Client: How can a small binder cover a largely greasy helical surface while accommodating the charged and polar groups scattered around it? My target is bacterial lipopolysaccharide assembly protein B.

Target sequence: MGDVRSHIERGVAYKINGQYDEALTELRQAVQLAPDNAEAHHQLGLVLGFVGEFEQSLAELERAVQIDGRNVVIRNDLALTYAMLGMYEEARAQFEEVLRQDPTNEVALKQIQFLQF

Starting minibinder, 69 residues: SKEERRAILTEIIQPILISFFSAEIDPVKRLIKEKGPEDPETQEAAATLKKGMAAFLEKVLEYLEKKAQ

The predicted pose of the binder on its target:
């Protein structure tokens, strides 16, 4: 049994290497050990998206934003997920909030231009 | 047509995809800088990244196509 940080670190390493089953195993354990850890939910949401479980991915990313609403990296990843799934109004709302918190955020600035509204 | 819609969606999604995969792209960029683009480790990492991005794009396109039906 490792601590939460170790599970997250292994999960992220597996994710980056494309080993998604192993990443899910580690990240589900991290969420089980610390259900209020925003990073655990964030990374689990990303891997769920990579394996095509888009509804579960959004639920985890939304949970991560609820836990840590001032983490613009998490919020950007939620917005990017909305955008890829064609949910453009939801994506724009999240990118606008990123820019309210961090007006020079390059991801949000770039992506709002693509969403053209 | 279905082929035309898929091409349009791909064009819209690709720049978003690059931003979404930034954490996966950075290690490959580091390998290119440190070892060069032709090093076997760089080649393997780039191939893995490209395969993952292509698989993800296909899943997104399939989701959007089902939604349009």
């Amino acid at each position: 049994m490792g601590d939460v940080r170790s599970h997250i670190e292994r999960g992220v390493a597996y994710k980056i290497n494309g080993q998604y089953d192993e990443a899910l195993t580690e990240l589900r354990q991290a969420v089980q050990l610390a259900p209020d850890n925003a990073e655990a939910h964030h990374q689990l949401g990303l891997v769920l998206g990579f394996v095509g479980e888009f509804e579960q991915s959004l639920a985890e990313l939304e949970r991560a934003v609820q836990i840590d609403g001032r983490n613009v990296v998490i919020r950007n990843d939620l917005a990017l997920t909305y955008a890829m799934l064609g949910m453009y109004e939801e994506a724009r709302a999240q990118f606008e909030e990123v820019l309210r918190q961090d007006p020079t955020n390059e991801v949000a600035l770039k992506q709002i231009q693509f969403l053209q509204f | 047509s279905k082929e035309e819609r898929r091409a349009i969606l791909t064009e819209i999604i690709q720049p978003i995809l690059i931003s979404f995969f930034s954490a996966e792209i950075d290690p490959v960029k580091r390998l290119i800088k440190e070892k060069g683009p032709e090093d076997p480790e760089t080649q393997e990492a780039a191939a893995t990244l490209k395969k993952g991005m292509a698989a993800f794009l296909e899943k997104v396109l399939e989701y959007l196509e089902k939604k349009a039906q």

Consultant: It has to bury nonpolar surface without stranding polar groups away from water. All structures and binding effects here come from computation, and none is an experimental result. Each variant is compared with the incumbent, the best design so far.

Client: What does L to D at position 17 do?

Consultant: It is predicted to be strongly deleterious. L17, on the binder's first helix, only grazes target M84, and aspartate finds no lasting partner. The binder shifts, and its S19 and F20 leave target L80. A charge is probably costly so near this nonpolar surface.

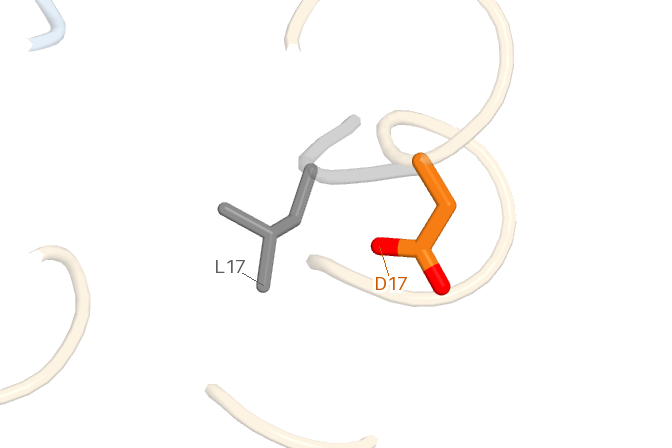
L to D at position 17, with the old binder overlaid on the new pose, the old side chain gray and the new orange; target residues, blue in other close-ups, are too distant to appear. Only one of the repeated predictions is pictured each time, with dashes for its possible hydrogen bonds; a bond that most other predictions lack is treated as absent in the text.

Client: And F to D at position 56, on the second helix?

Consultant: That variant is predicted to bind far worse. Phenylalanine lies against target G49, F50, F54 and M84, whereas with aspartate the binder cannot be placed reliably. This patch likely offers a carboxylate nothing in exchange for its lost water.

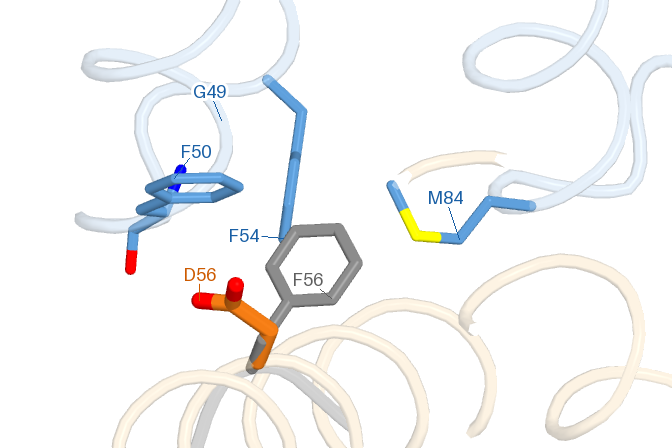
F to D at position 56, with target G49, F50, F54 and M84.

Client: What about K to V at position 59?

Consultant: It is expected to reduce affinity sharply. Lysine stretches along target V51, G52 and F54, while valine reaches only F54. The salt bridge from binder E24 to target K15 also disappears. Length seems to matter here.

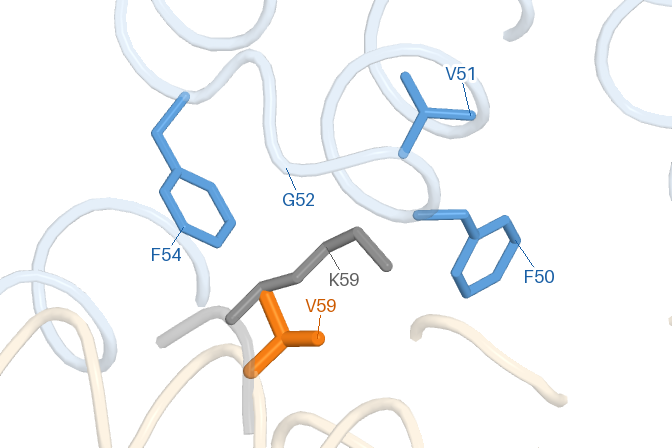
K to V at position 59, with target V51, G52 and F54.

Client: How does L to M at position 64 fare?

Consultant: The predicted effect is strongly negative. Both side chains meet target L85, so the local contact does not explain it. Methionine may reseat the first helix: binder I8 and E11 gain contacts, while binder P15, I16 and S19 lose target F114, A83 and L80, respectively.

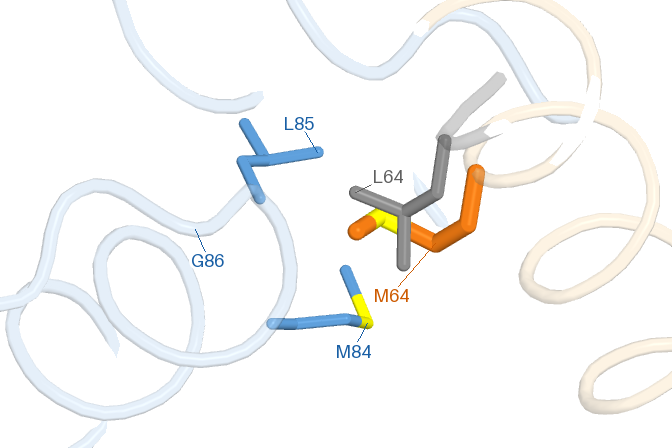
L to M at position 64, with target M84, L85 and G86.

Client: And F to M at position 20?

Consultant: It is predicted to be neutral. Methionine keeps the ring's contacts with target L80 and M84 but gives up L46 and F50. A flexible hydrophobic chain apparently suffices, and the incumbent stays.

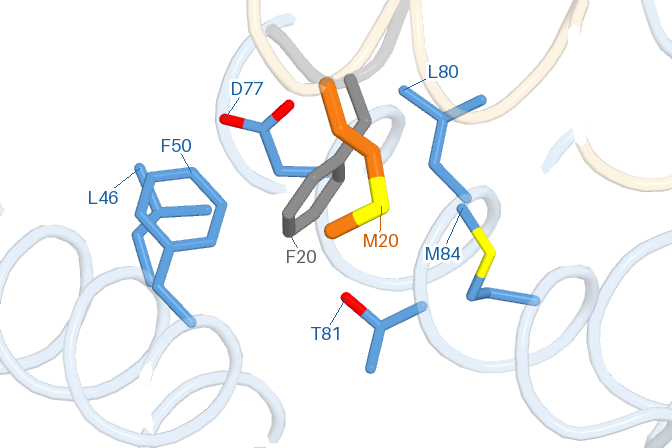
F to M at position 20, with target L46, F50, L80 and M84.

Client: What about I to V at position 12?

Consultant: Predicted binding is essentially unchanged. Isoleucine just brushes target Y88, and the shorter valine has no persistent contact, so there seems little to lose.

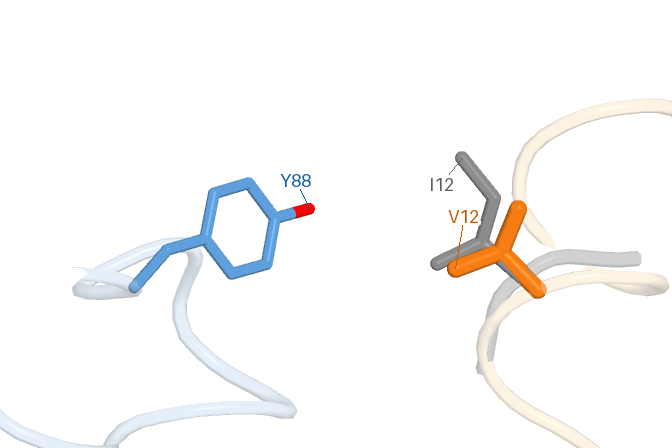
I to V at position 12, with target Y88.

Client: Suppose we combine F to W at position 56, L to V at position 64 and K to M at position 67?

Consultant: Together they are expected to reduce affinity greatly. Tryptophan hydrogen-bonds to the target's G49 backbone and retains F50 and M84, but loses F54. Binder K59 also leaves target G52 and F54. Valine still meets target L85, and position 67 stays unengaged. The larger ring may crowd the interface, though no substitution can be blamed individually.

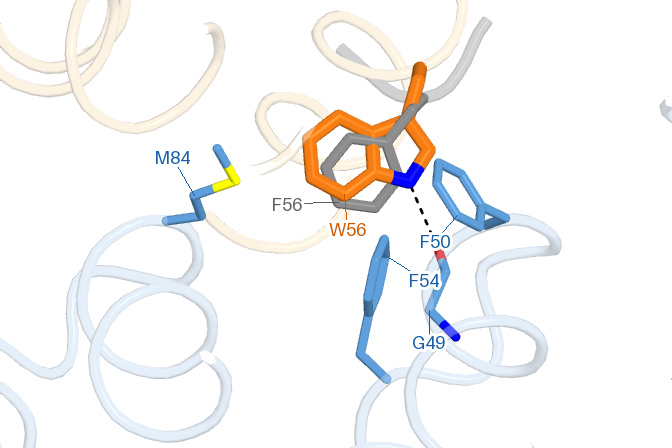
F to W at position 56, with target G49, F50, F54 and M84.

Client: What happens with I to S at position 13?

Consultant: It is predicted to bind worse. Serine settles against target M84, which isoleucine only skims. Binder P15 and A23 gain contacts, but binder I16 loses target A83 and binder F20 loses target L80. That disturbed packing may outweigh the gains.

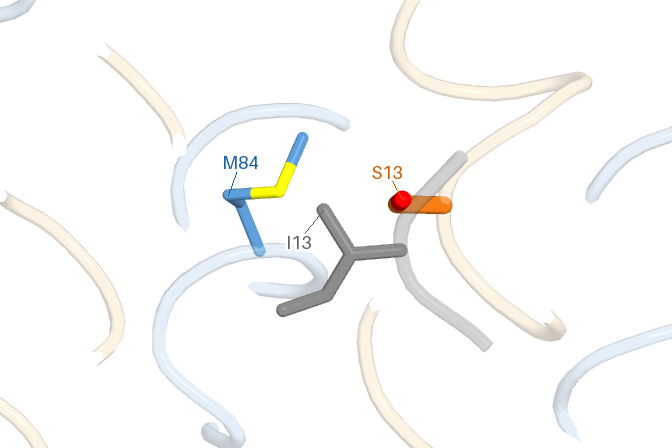
I to S at position 13, with target M84.

Client: And I to N at position 13, I to Q at position 16 and F to T at position 20 together?

Consultant: The predicted effect is negative. Asparagine rests against target M84, glutamine keeps target L80 and M84 but loses A83, and threonine retains only target F50 from the ring's broad footprint. Polar groups plausibly cover this greasy surface poorly, but their separate effects are unresolved.

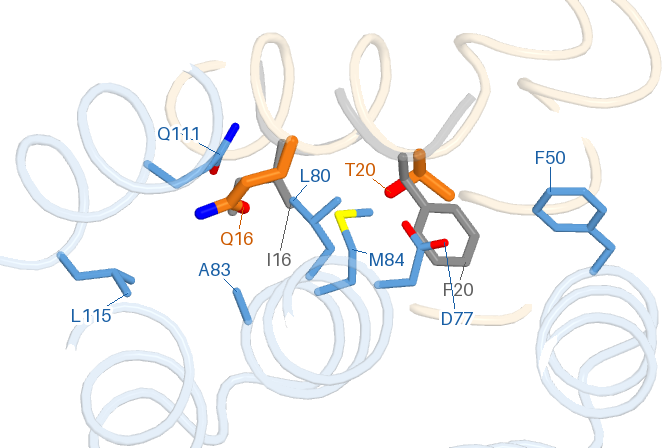
I to Q at position 16 and F to T at position 20, with target F50, L80, A83 and M84.

Client: What about P to H at position 27?

Consultant: It is predicted to be beneficial, and this variant becomes the incumbent. Histidine lies against target I16, which proline scarcely reaches. Binder R5 and I8 pick up target Y88, and binder E11 meets target F114, although binder P15, I16 and S19 shed contacts. Better reach may help, as may removing a proline from a helix.

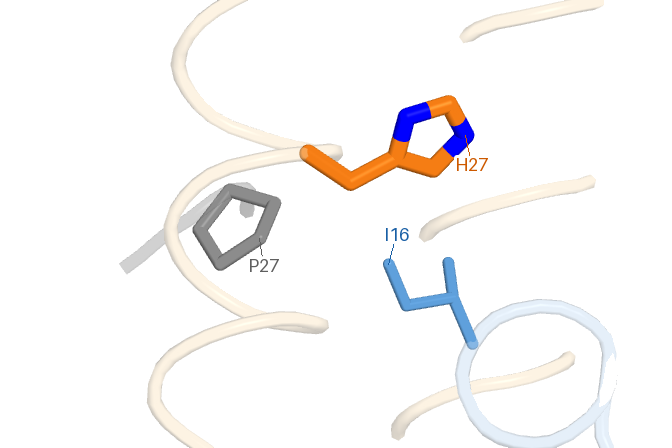
P to H at position 27, with target I16.

Client: On that background, what of E to P at position 11, P to N at position 15 and S to D at position 19?

Consultant: The set is expected to enhance affinity, and all three carry forward. In the incumbent, serine hydrogen-bonds to target D77. Aspartate instead forms a salt bridge with target K110, hydrogen-bonds to Q111 and touches L80 and V107. Position 15 moves from target Q111 to F114, which position 11 largely releases. The charge pairing is an attractive explanation, but the credit belongs to the group.

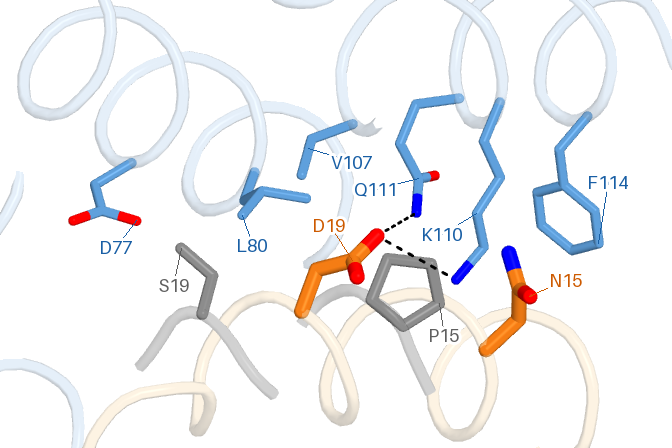
S to D at position 19 and P to N at position 15, with target D77, K110, Q111 and F114.

Client: How about F to H at position 21?

Consultant: The predicted effect is neutral, so phenylalanine stays. Either ring leans on target F50, which may explain the tolerance. A new hydrogen bond from binder N15 to target K110 brings no evident advantage.

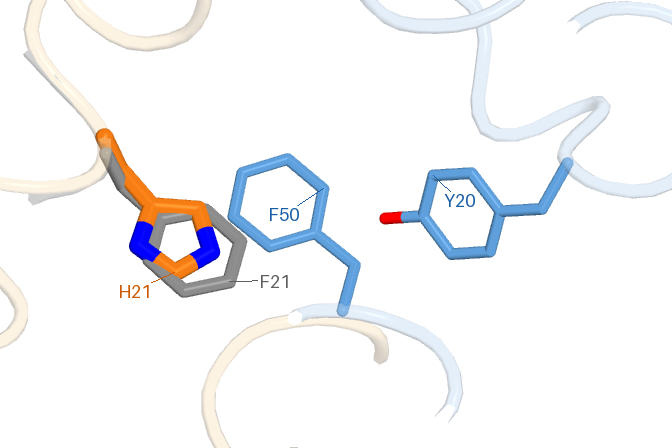
F to H at position 21, with target Y20 and F50.

Client: And V to Y at position 60?

Consultant: It is predicted to be deleterious. Tyrosine keeps valine's contacts with target F54 and M84 and adds a hydrogen bond to the M84 backbone. However, binder K59, Y63 and L64 lose their links to target F54, E55 and L85, respectively. The bulky ring probably displaces its neighbours.

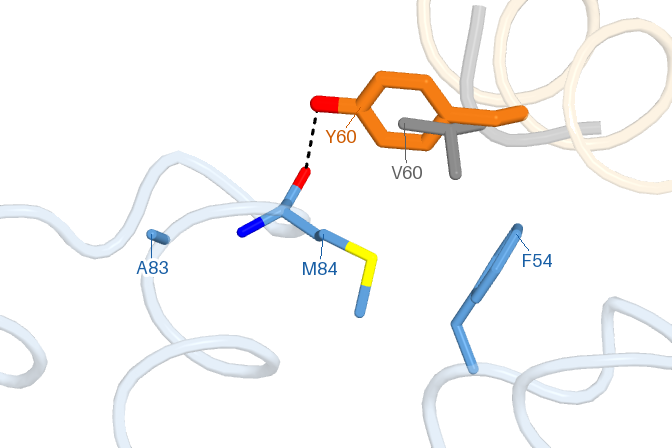
V to Y at position 60, with target F54, A83 and M84.

Client: What does L to S at position 64 do?

Consultant: The variant is predicted to bind about equally well and is not adopted. Serine gives up leucine's contact with target L85, suggesting that this contact contributes little.

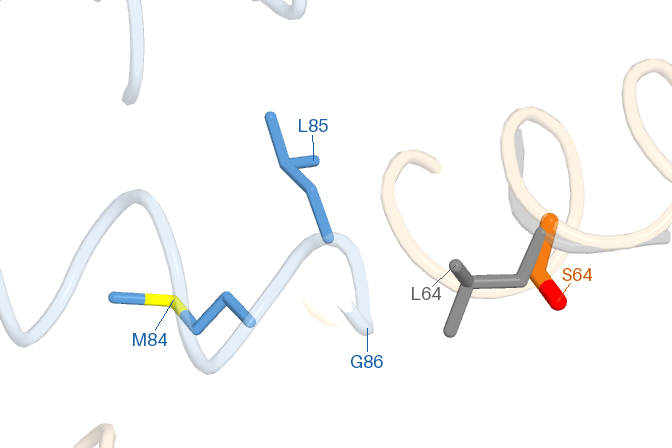
L to S at position 64, with target M84, L85 and G86.

Client: And F to A at position 56?

Consultant: It is predicted to bind better and becomes the incumbent. Alanine merely grazes target F50, abandoning G49, F54 and M84. Meanwhile, binder F20 gains target G49, binder L17 meets target M84, and binder N15 hydrogen-bonds to target K110. Removing bulk may let the first helix settle closer. Aspartate's earlier penalty therefore seems to reflect its charge more than the missing ring.

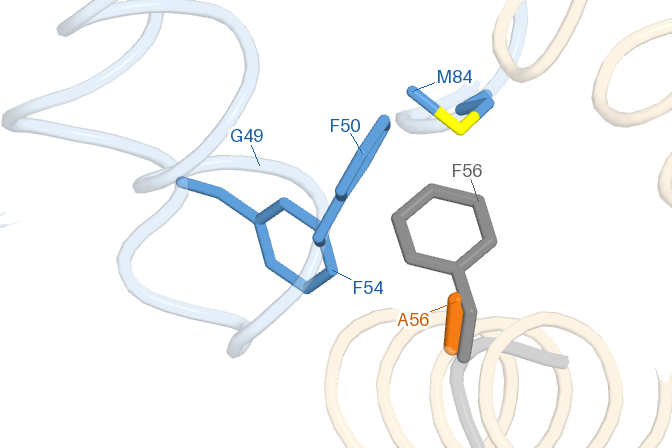
F to A at position 56, with target G49, F50, F54 and M84.

Client: What about F to Y at position 20?

Consultant: No real change in affinity is expected, and the incumbent stands. Tyrosine preserves most of the ring's contacts and hydrogen-bonds to the backbone of target L46, but loses target L80. Gain and loss may cancel.

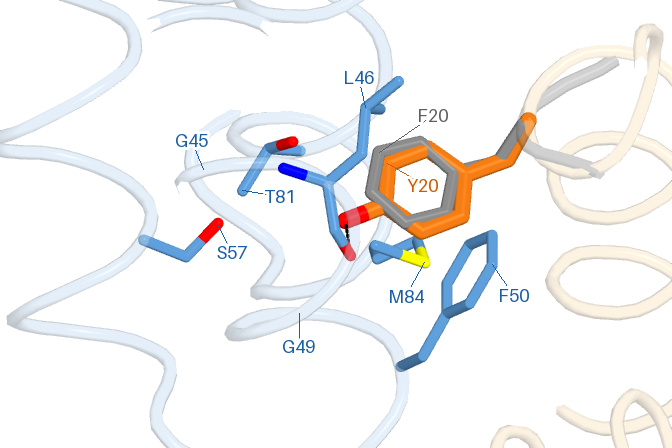
F to Y at position 20, with target L46, G49, F50 and M84.

Client: And D to T at position 19, F to W at position 20 and Y to F at position 63?

Consultant: That combination is predicted to be strongly deleterious. Threonine stays against target L80 and V107 but loses the K110 salt bridge and Q111 hydrogen bond. Tryptophan trades target L46 and L80 for T81. Phenylalanine keeps target F54 and L85 but lacks the hydroxyl that bonds to E55. Lost polar pairing and added bulk could both contribute.

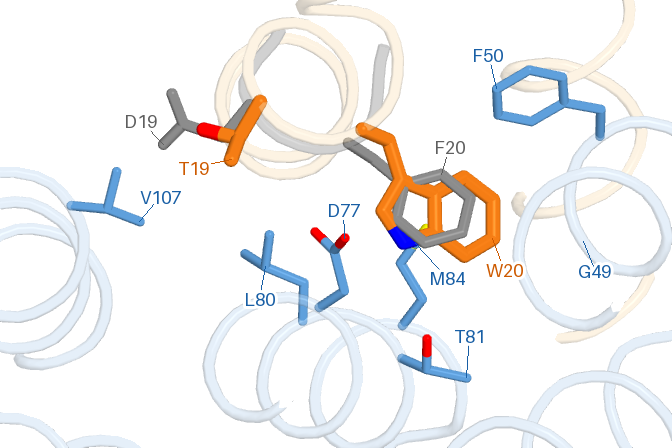
F to W at position 20 and D to T at position 19, with target F50, L80, T81, M84 and V107.

Client: Which design comes out best overall?

Consultant: The one carrying E to P at position 11, P to N at position 15, S to D at position 19, P to H at position 27 and F to A at position 56. It is predicted to bind far better than the start, with a confidently modelled interface.

Final sequence: SKEERRAILTPIIQNILIDFFSAEIDHVKRLIKEKGPEDPETQEAAATLKKGMAAALEKVLEYLEKKAQ

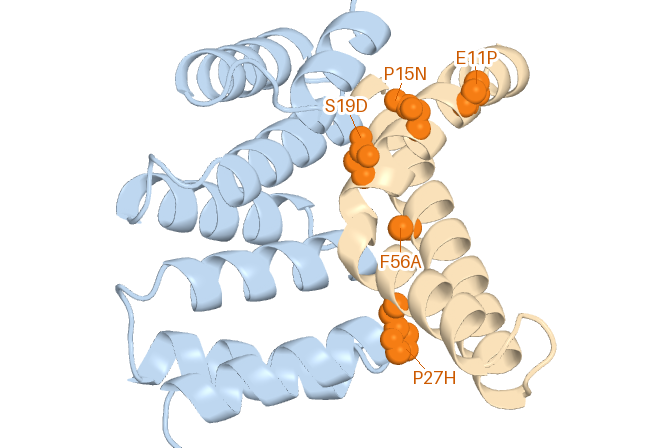
The whole final complex, with the target pale blue, the binder pale orange and side chains that differ from the start as orange spheres.

Client: So what does this target want from a binder?

Consultant: The predictions favor a hydrophobic centre, with binder I16, L17, F20 and V60 covering the surface formed by target F50, F54, L80 and M84. Position 20 also accepts methionine or tyrosine, and position 21 takes either phenylalanine or histidine. Position 56 does best small and nonpolar.

Around that centre, they favor side chains that reach specific partners: binder N15 and D19 by target K110 and Q111, binder H27 on target I16, and the long binder K59 across target V51, G52 and F54. Binder E24 and Y63 pair with target K15 and E55, though the individual worth of these polar links is not isolated.

They disfavor aspartate at positions 17 and 56, serine at 13, valine at 59, tyrosine at 60, and methionine at 64, where serine is tolerated. Tryptophan at 20 or 56 is suspect, but only from combined substitutions. An added hydrogen bond seems a poor bargain when it unseats the neighbouring side chains.